# Substitutions in a minibinder against an imelysin-like domain-containing protein

The binder covered a largely helical surface of its target, an imelysin-like domain-containing protein. This surface combined a hydrophobic strip of valine, leucine and tyrosine with helix faces bearing glycine and alanine, bordered by acidic side chains.

Target sequence: MSIELVANVGKLKDVVAGLQYKPEDLANGASDLIEEVQNTKITGEEEAFSHIDLVDFSGNVEGAQQAYASLRPGLEKIDANLVNQIDQQFRAVLTVLDGYRDPSALGGYRTYTPALQASDAPKLTAVIQPLHQSLSTVAQKVVSPN

Starting sequence of the 64-residue minibinder: MDELLEEFLEAFLEFIETGSEEAKKKFDKLFRKLKRKYRNNPEESKLLSFINAVGYGFARKKRR

This is the structural model for those sequences.
């Protein structure tokens, strides 16, 4: 790891810290990253994921996971049942994504071909939609804990 | 600072300020390049992912 890489990340951390983001910003960010994955059906087709890259899909899930991890200790004190539900939903999504890993592929995931989309979009929708719904409720809970 | 990281920071700030679809596309494109570059640096990769979520959270308020 280069010293330059570490110093550059430190500068980004300082900029982000200066923004003084609130817990609801993280919660909305997590929800929106998952929603972004679902919002690929602009051409009038009713299929989720019609124009996604699985590498991008995994990146959005990871971002949502990192934001949620920051909120989780506080959220667990407010609503432990929701935390258990979201934990299980993240595990389910990550398990499905693991099925698409391909170490030989650029980016580490299988290409999302039209054939794969036709066969697997319902499975991806079924696993991601509950996670999105749960994450969409978190912002209100972290803003008004009582 | 690395040129790619500086471009990403500029795109991040534009995205959170405007919430525009154009700014989002530029931000997403640079984010993907950084994730590829840092794929073997787990702590930096996690920080980038966290910043991505912050960006989306802030930008959402502008797009309402």
């Amino acid at each position: 790891m280069s010293i330059e890489l570490v110093a550059n990340v430190g500068k980004l951390k300082d900029v982000v810290a200066g923004l003084q983001y609130k817990p609801e910003d993280l919660a909305n960010g997590a929800s929106d990253l998952i929603e972004e994955v679902q919002n690929t059906k602009i051409t009038g087709e009713e299929e989720a994921f019609s124009h996604i890259d699985l590498v991008d899909f995994s990146g959005n899930v990871e971002g949502a996971q990192q934001a949620y991890a920051s909120l989780r200790p506080g959220l667990e004190k407010i609503d432990a049942n929701l935390v258990n539900q979201i934990d299980q939903q993240f595990r389910a999504v990550l398990t499905v994504l693991d099925g698409y890993r391909d170490p030989s592929a650029l980016g580490g995931y299988r290409t999302y071909t039209p054939a794969l989309q036709a066969s697997d979009a319902p499975k991806l929708t079924a696993v991601i939609q509950p996670l999105h719904q749960s994450l969409s409720t978190v912002a209100q809970k972290v803003v008004s804990p009582n | 600072m690395d040129e790619l990281l500086e471009e990403f920071l500029e795109a991040f700030l534009e995205f959170i300020e405007t919430g525009s679809e154009e700014a989002k596309k530029k931000f997403d494109k640079l984010f993907r390049k950084l994730k590829r570059k840092y794929r073997n640096n787990p702590e930096e990769s996690k920080l980038l992912s966290f910043i991505n979520a912050v960006g989306y959270g802030f930008a959402r308020k502008k797009r309402r």

The binder's third helix supplied most of the interface. Its first helix lay along target L12, V15 and L19, and its second reached target E36, D56 and E62. All structures and binding effects described here came from computation, not experiment. Each candidate was built from and compared with the reference, the best design up to that point.

## A53→L/V54→A

In binder helix 3, A53 grazed target D25, G29, L33, G63 and A67, while V54 rested against target V16 and Y21. Predicted binding showed a large regression from the reference.

L53 pressed against target L26, G29, A30, L33, G63 and A67, whereas A54 only brushed L19. Crowding at position 53, lost hydrophobic contact at 54, or both may have been responsible.

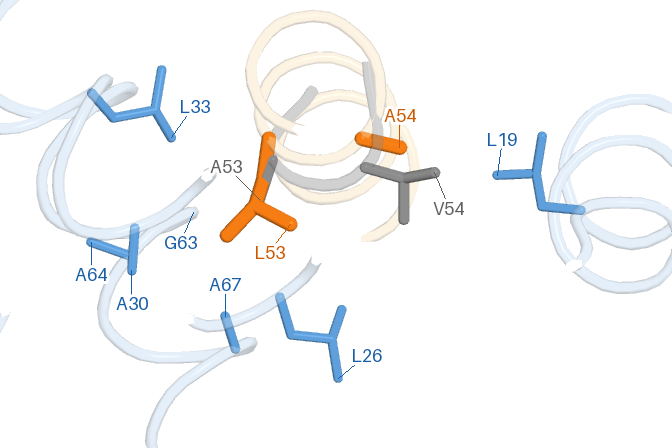
Binder A53→L/V54→A, with old side chains in gray, new ones in orange, and target residues including L19, L26, L33 and A67 in blue. Throughout, dashed lines are the polar contacts of just the one model drawn; the description keeps to bonds found in a majority of the models.

## I16→R/Y56→K

Binder I16 in helix 1 contacted target L19, and Y56 in helix 3 lay against target D32 and L33. The variant was predicted to bind far worse than the reference.

R16 made no stable contact. K56 retained target L33 and formed a salt bridge with E36, which apparently could not offset replacing two largely nonpolar side chains with charged ones.

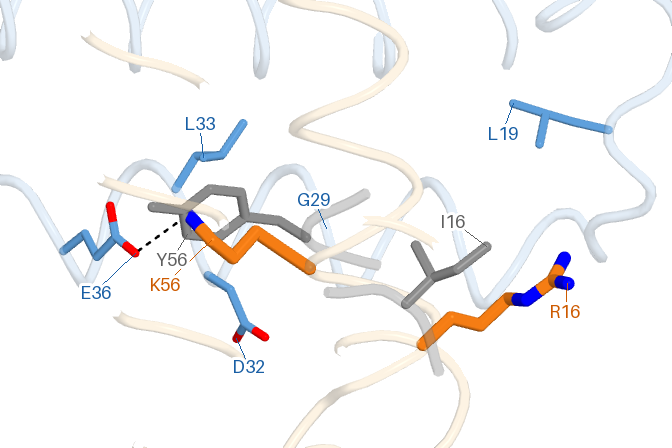
Binder I16→R/Y56→K with target L19, D32, L33 and E36.

## F12→V/E44→K

Binder F12 in helix 1 touched target L19, and E44 in helix 3 touched target V9. The pair was classed as strongly reducing predicted affinity.

Neither new residue engaged the target steadily, and other contacts disappeared, including that between binder F50 and target A67. Thinner coverage of the hydrophobic strip was a plausible cause.

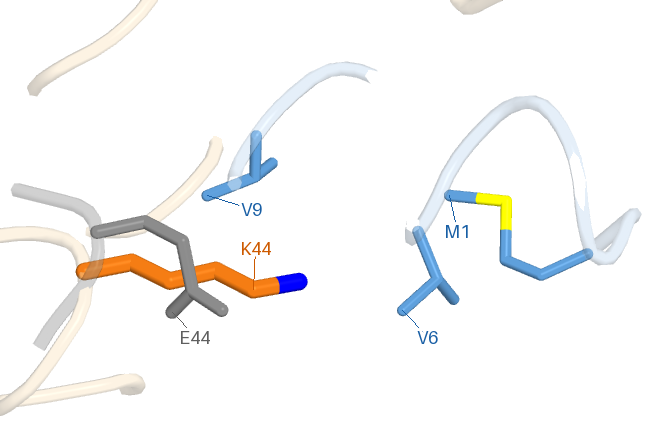
Binder E44→K with target M1, V6 and V9.

## R32→K/G57→N

Binder R32 in helix 2 formed a salt bridge with target D56, while G57 in helix 3 lightly touched target D25, N28 and G29. The net result was much poorer predicted binding.

The complex could not be modelled with confidence, so no contacts explained the loss. Glycine lets helices approach closely, and asparagine may have obstructed this, although R32→K could also have contributed.

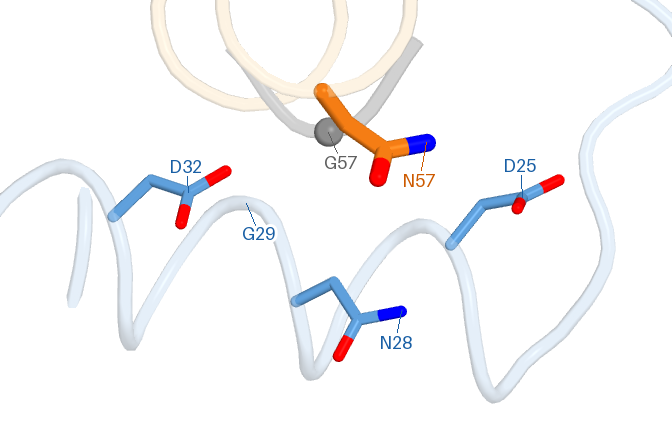
Binder G57→N with target D25, N28, G29 and D32.

## K24→E/K46→Q

Binder K24 in helix 2 made a salt bridge with target E36, and K46 in helix 3 leaned on target Q66. The computed effect on binding was negative.

Q46 kept its contact with target Q66, but E24 placed a negative charge beside target E36. Exchanging attraction for repulsion was the likeliest explanation, though the substitutions were not examined separately.

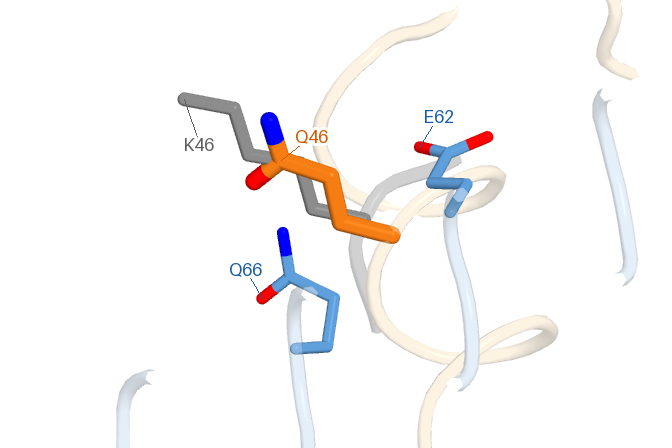
Binder K46→Q with target E62 and Q66.

## S45→R/A53→W

In binder helix 3, S45 skimmed target E62, and A53 faced the target patch around G29, G63 and A67. In predicted binding, this candidate fell far behind the reference.

No reliable bound arrangement emerged. Tryptophan may have been too bulky for the space between the helices, consistent with the earlier leucine candidate, but both carried a second substitution.

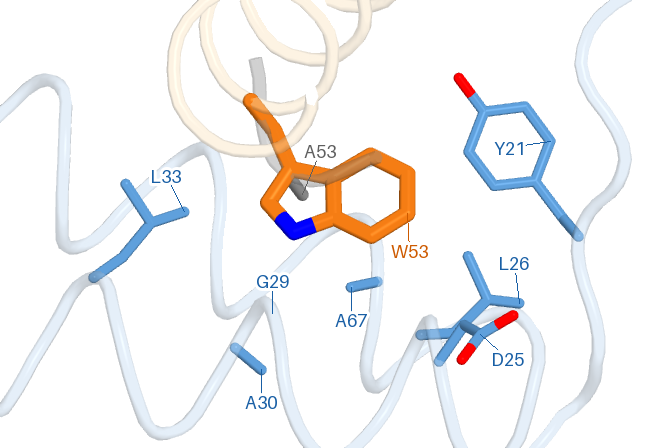
Binder A53→W with target L26, G29, A30, L33 and A67.

## S49→Q

Binder S49 in helix 3 touched and hydrogen-bonded to target E62. Against the reference, the variant's modelled binding was judged far worse.

Q49 instead contacted target G59 and G63, hydrogen-bonding to the G59 backbone, and the salt bridge between binder K35 and target E62 was lost. This single substitution suggested that a longer side chain fitted poorly here, even when it found a hydrogen-bond partner.

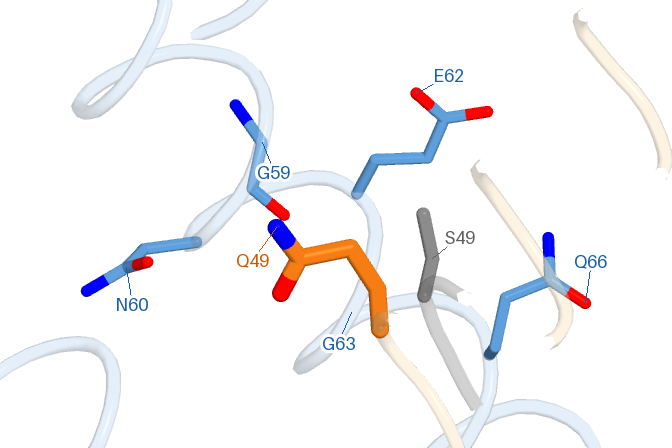
Binder S49→Q with target G59, E62 and G63.

## F12→L/F50→L

Binder F12 in helix 1 met target L19, while F50 in helix 3 sat among target Y21, L26, Q66 and A67. The pair was predicted to be roughly affinity-neutral and was not retained.

L12 only grazed target V15, L50 contacted target V16, and binder L5 gained contact with target K11. Neither aromatic ring appeared essential, perhaps because leucine preserved enough hydrophobic bulk.

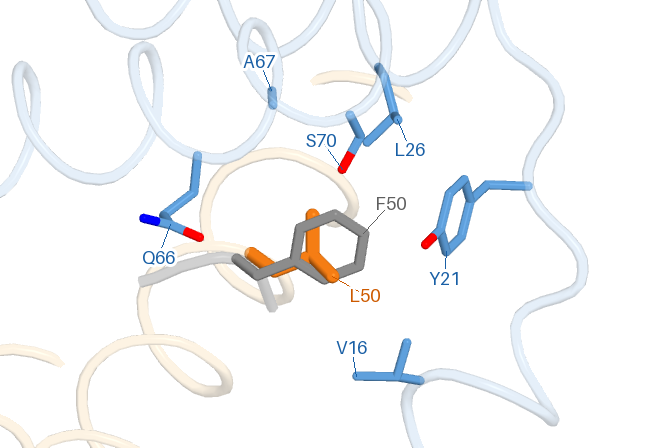
Binder F50→L with target V16, Y21, L26, Q66 and A67.

## F50→I/Y56→V

In binder helix 3, F50 occupied the site lined by target Y21, L26, Q66 and A67, and Y56 covered target D32 and L33. Overall, much poorer binding was predicted.

The binder shifted, with I50 against target V16 and Y21 and V56 against D32 alone. Both new residues were β-branched, a shape less favorable in helices, which may have compounded the loss of contact area.

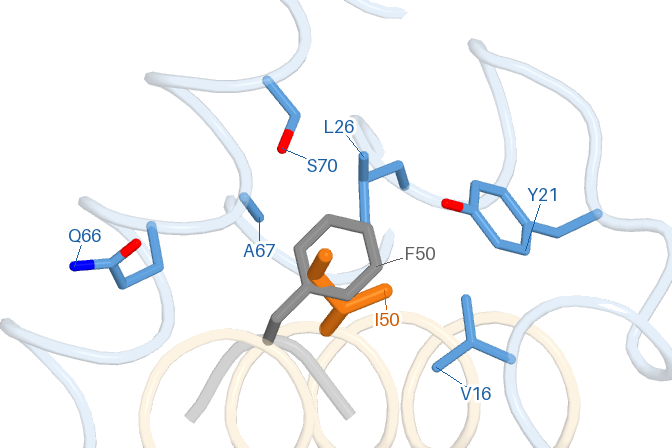
Binder F50→I with target V16, Y21, L26, Q66 and A67.

## L47→T

Binder L47 in helix 3 lay against target V9 and K13. The substitution had a positive effect on predicted binding, and this candidate replaced the starting design as the reference.

T47 kept both partners. In helix 1, binder L5 gained contact with target V6, and binder E6 with target L5 and V6, although some contacts elsewhere were lost. The smaller side chain may have let the target's N-terminal segment settle against that helix.

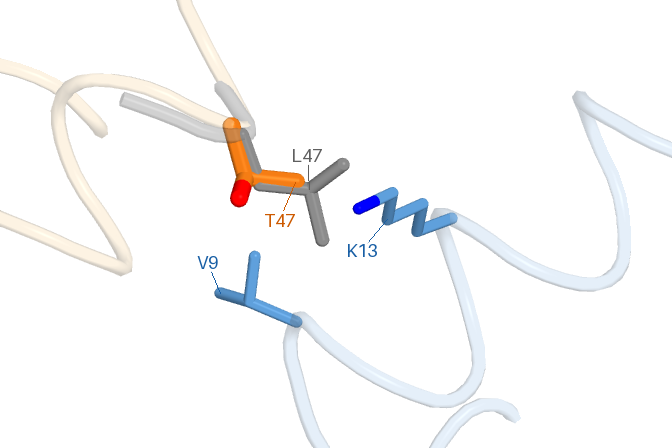
Binder L47→T with target V9 and K13.

## S49→A/R60→H

In binder helix 3, S49 hydrogen-bonded to target E62, while R60 touched target N28 and formed a salt bridge with D32. Predicted binding improved on the reference, and both substitutions were carried forward.

A49 still touched target E62 without the hydrogen bond, and H60 retained both partners, now hydrogen-bonding to target D32. Binder K35 and Y56 gained contacts with target G59 and G29, respectively. Small, helix-favoring alanine may have allowed a closer fit, but its contribution could not be separated from that of histidine.

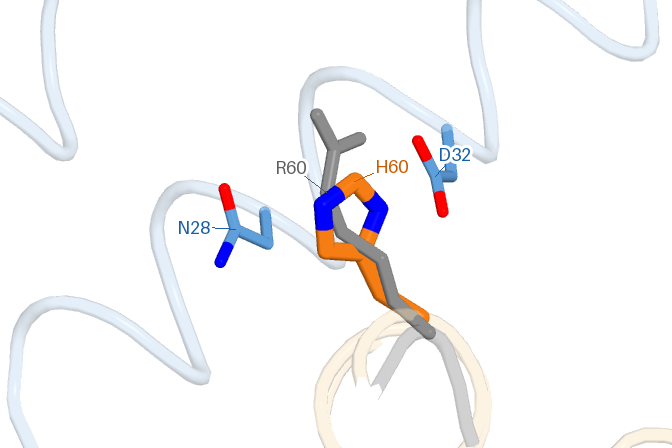
Binder R60→H with target N28 and D32.

## R32→Y/Y56→Q

Binder R32 in helix 2 was salt-bridged to target D56, and Y56 in helix 3 covered target G29, D32 and L33. The variant's computed binding was worse than that of the reference.

Y32 contacted target I52, V55 and D56 but could not form the salt bridge, and Q56 kept only L33. Lost charge pairing or reduced nonpolar coverage could each have accounted for the decline.

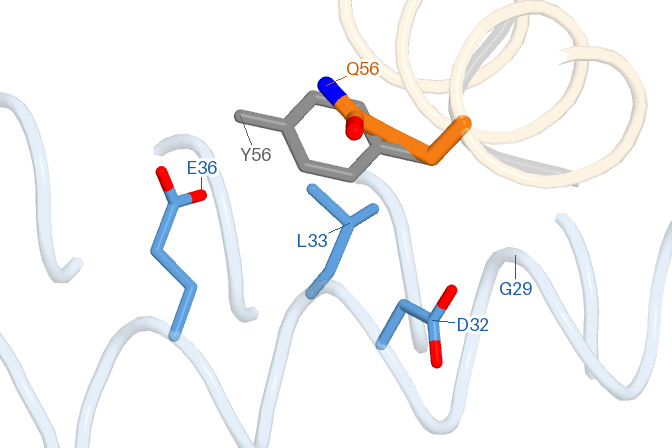
Binder Y56→Q with target G29, D32, L33 and E36.

## D2→E

Binder D2, in the N-terminal loop, made marginal contact with target V6 and A7. The substitution was classed as about neutral for predicted affinity, leaving the reference unchanged.

E2 rested on target A7, while the salt bridge between binder K61 and target D25 disappeared. Lengthening a peripheral side chain without altering its charge probably mattered little.

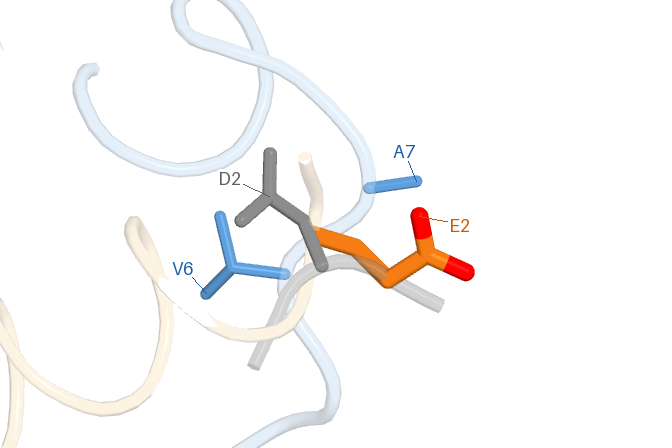
Binder D2→E with target V6 and A7.

## Y38→L/A49→Y

Binder Y38 in helix 2 touched target V9, and A49 in helix 3 touched target E62. The result was substantially poorer predicted binding.

L38 contacted target L5 and V9, while Y49 hydrogen-bonded to target E62 and reached Q66. These added contacts did not explain the loss. Excess bulk at position 49 would agree with the S49→Q result, although a cost from Y38→L remained possible.

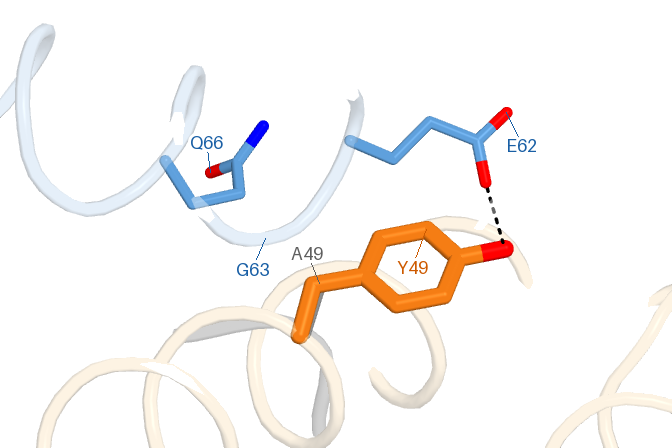
Binder A49→Y with target E62, G63 and Q66.

## Y56→M/F58→L

In binder helix 3, Y56 lay over target G29, D32 and L33, and F58 over target L19, Y21 and D25. The modelled effect on binding was positive, and the candidate became the reference.

M56 preserved the tyrosine's contacts, while L58 kept target Y21 and D25. Flexible, nonpolar methionine may have fitted a patch that lysine, valine and glutamine had covered only partly. The gain could not, however, be assigned to either substitution alone.

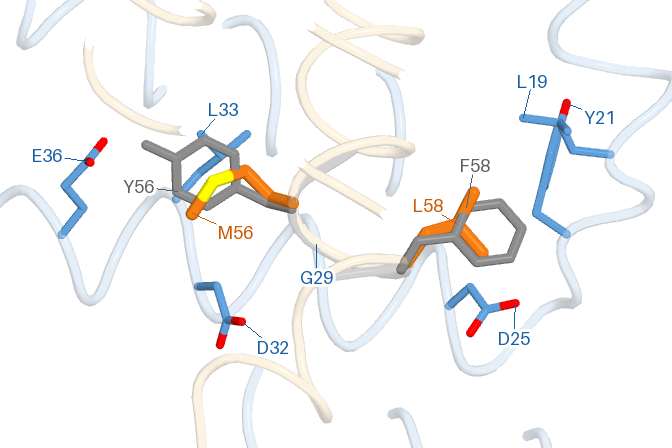
Binder Y56→M/F58→L with target L19, Y21, D25, G29, D32 and L33.

## E6→K

Binder E6 in helix 1 now only brushed target I3, E4, L5 and V6. Predicted binding showed essentially no change from the reference, which was kept.

K6 had no persistent target contact, suggesting that this position was too loosely engaged for its charge to matter.

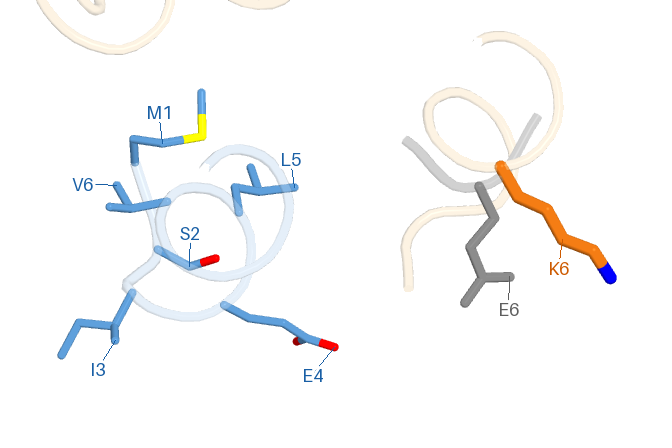
Binder E6→K with target I3, E4, L5 and V6.

## Final design and target preferences

The best design carried L47→T/S49→A/Y56→M/F58→L/R60→H, all in helix 3. It was predicted to bind far better than the starting design, and its interface was modelled with confidence.

Final sequence: MDELLEEFLEAFLEFIETGSEEAKKKFDKLFRKLKRKYRNNPEESKTLAFINAVGMGLAHKKRR

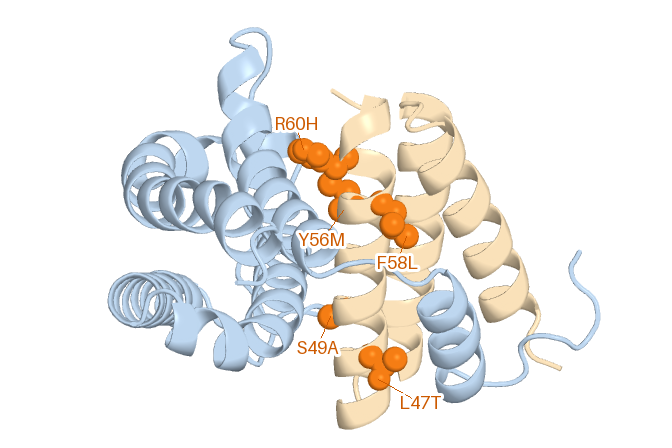
The final complex, with the target in pale blue, the binder in pale orange, and side chains differing from the start as orange spheres.

The predictions favored a closely fitting third helix, with hydrophobic binder residues F50, I51, V54 and L58 covering target L12, V16, Y21 and L26, supported by nonpolar residues of helix 1. Threonine was preferred to leucine at binder position 47, the only gain traced to a single substitution. Alanine at 49, methionine at 56, leucine at 58 and a hydrogen-bonding histidine at 60 each belonged to a favorable pair. Leucines at 12 and 50 were tolerated together, as were the peripheral substitutions at 2 and 6.

The predictions also favored keeping binder positions 49, 53 and 57 small, and retaining positively charged K24 and R32 opposite target E36 and D56. The features to avoid, inferred mostly from paired substitutions, were bulk at those small positions, a negative charge at 24, a shortened side chain at 54, lysine, glutamine or valine at 56, and new positive charges facing the hydrophobic strip.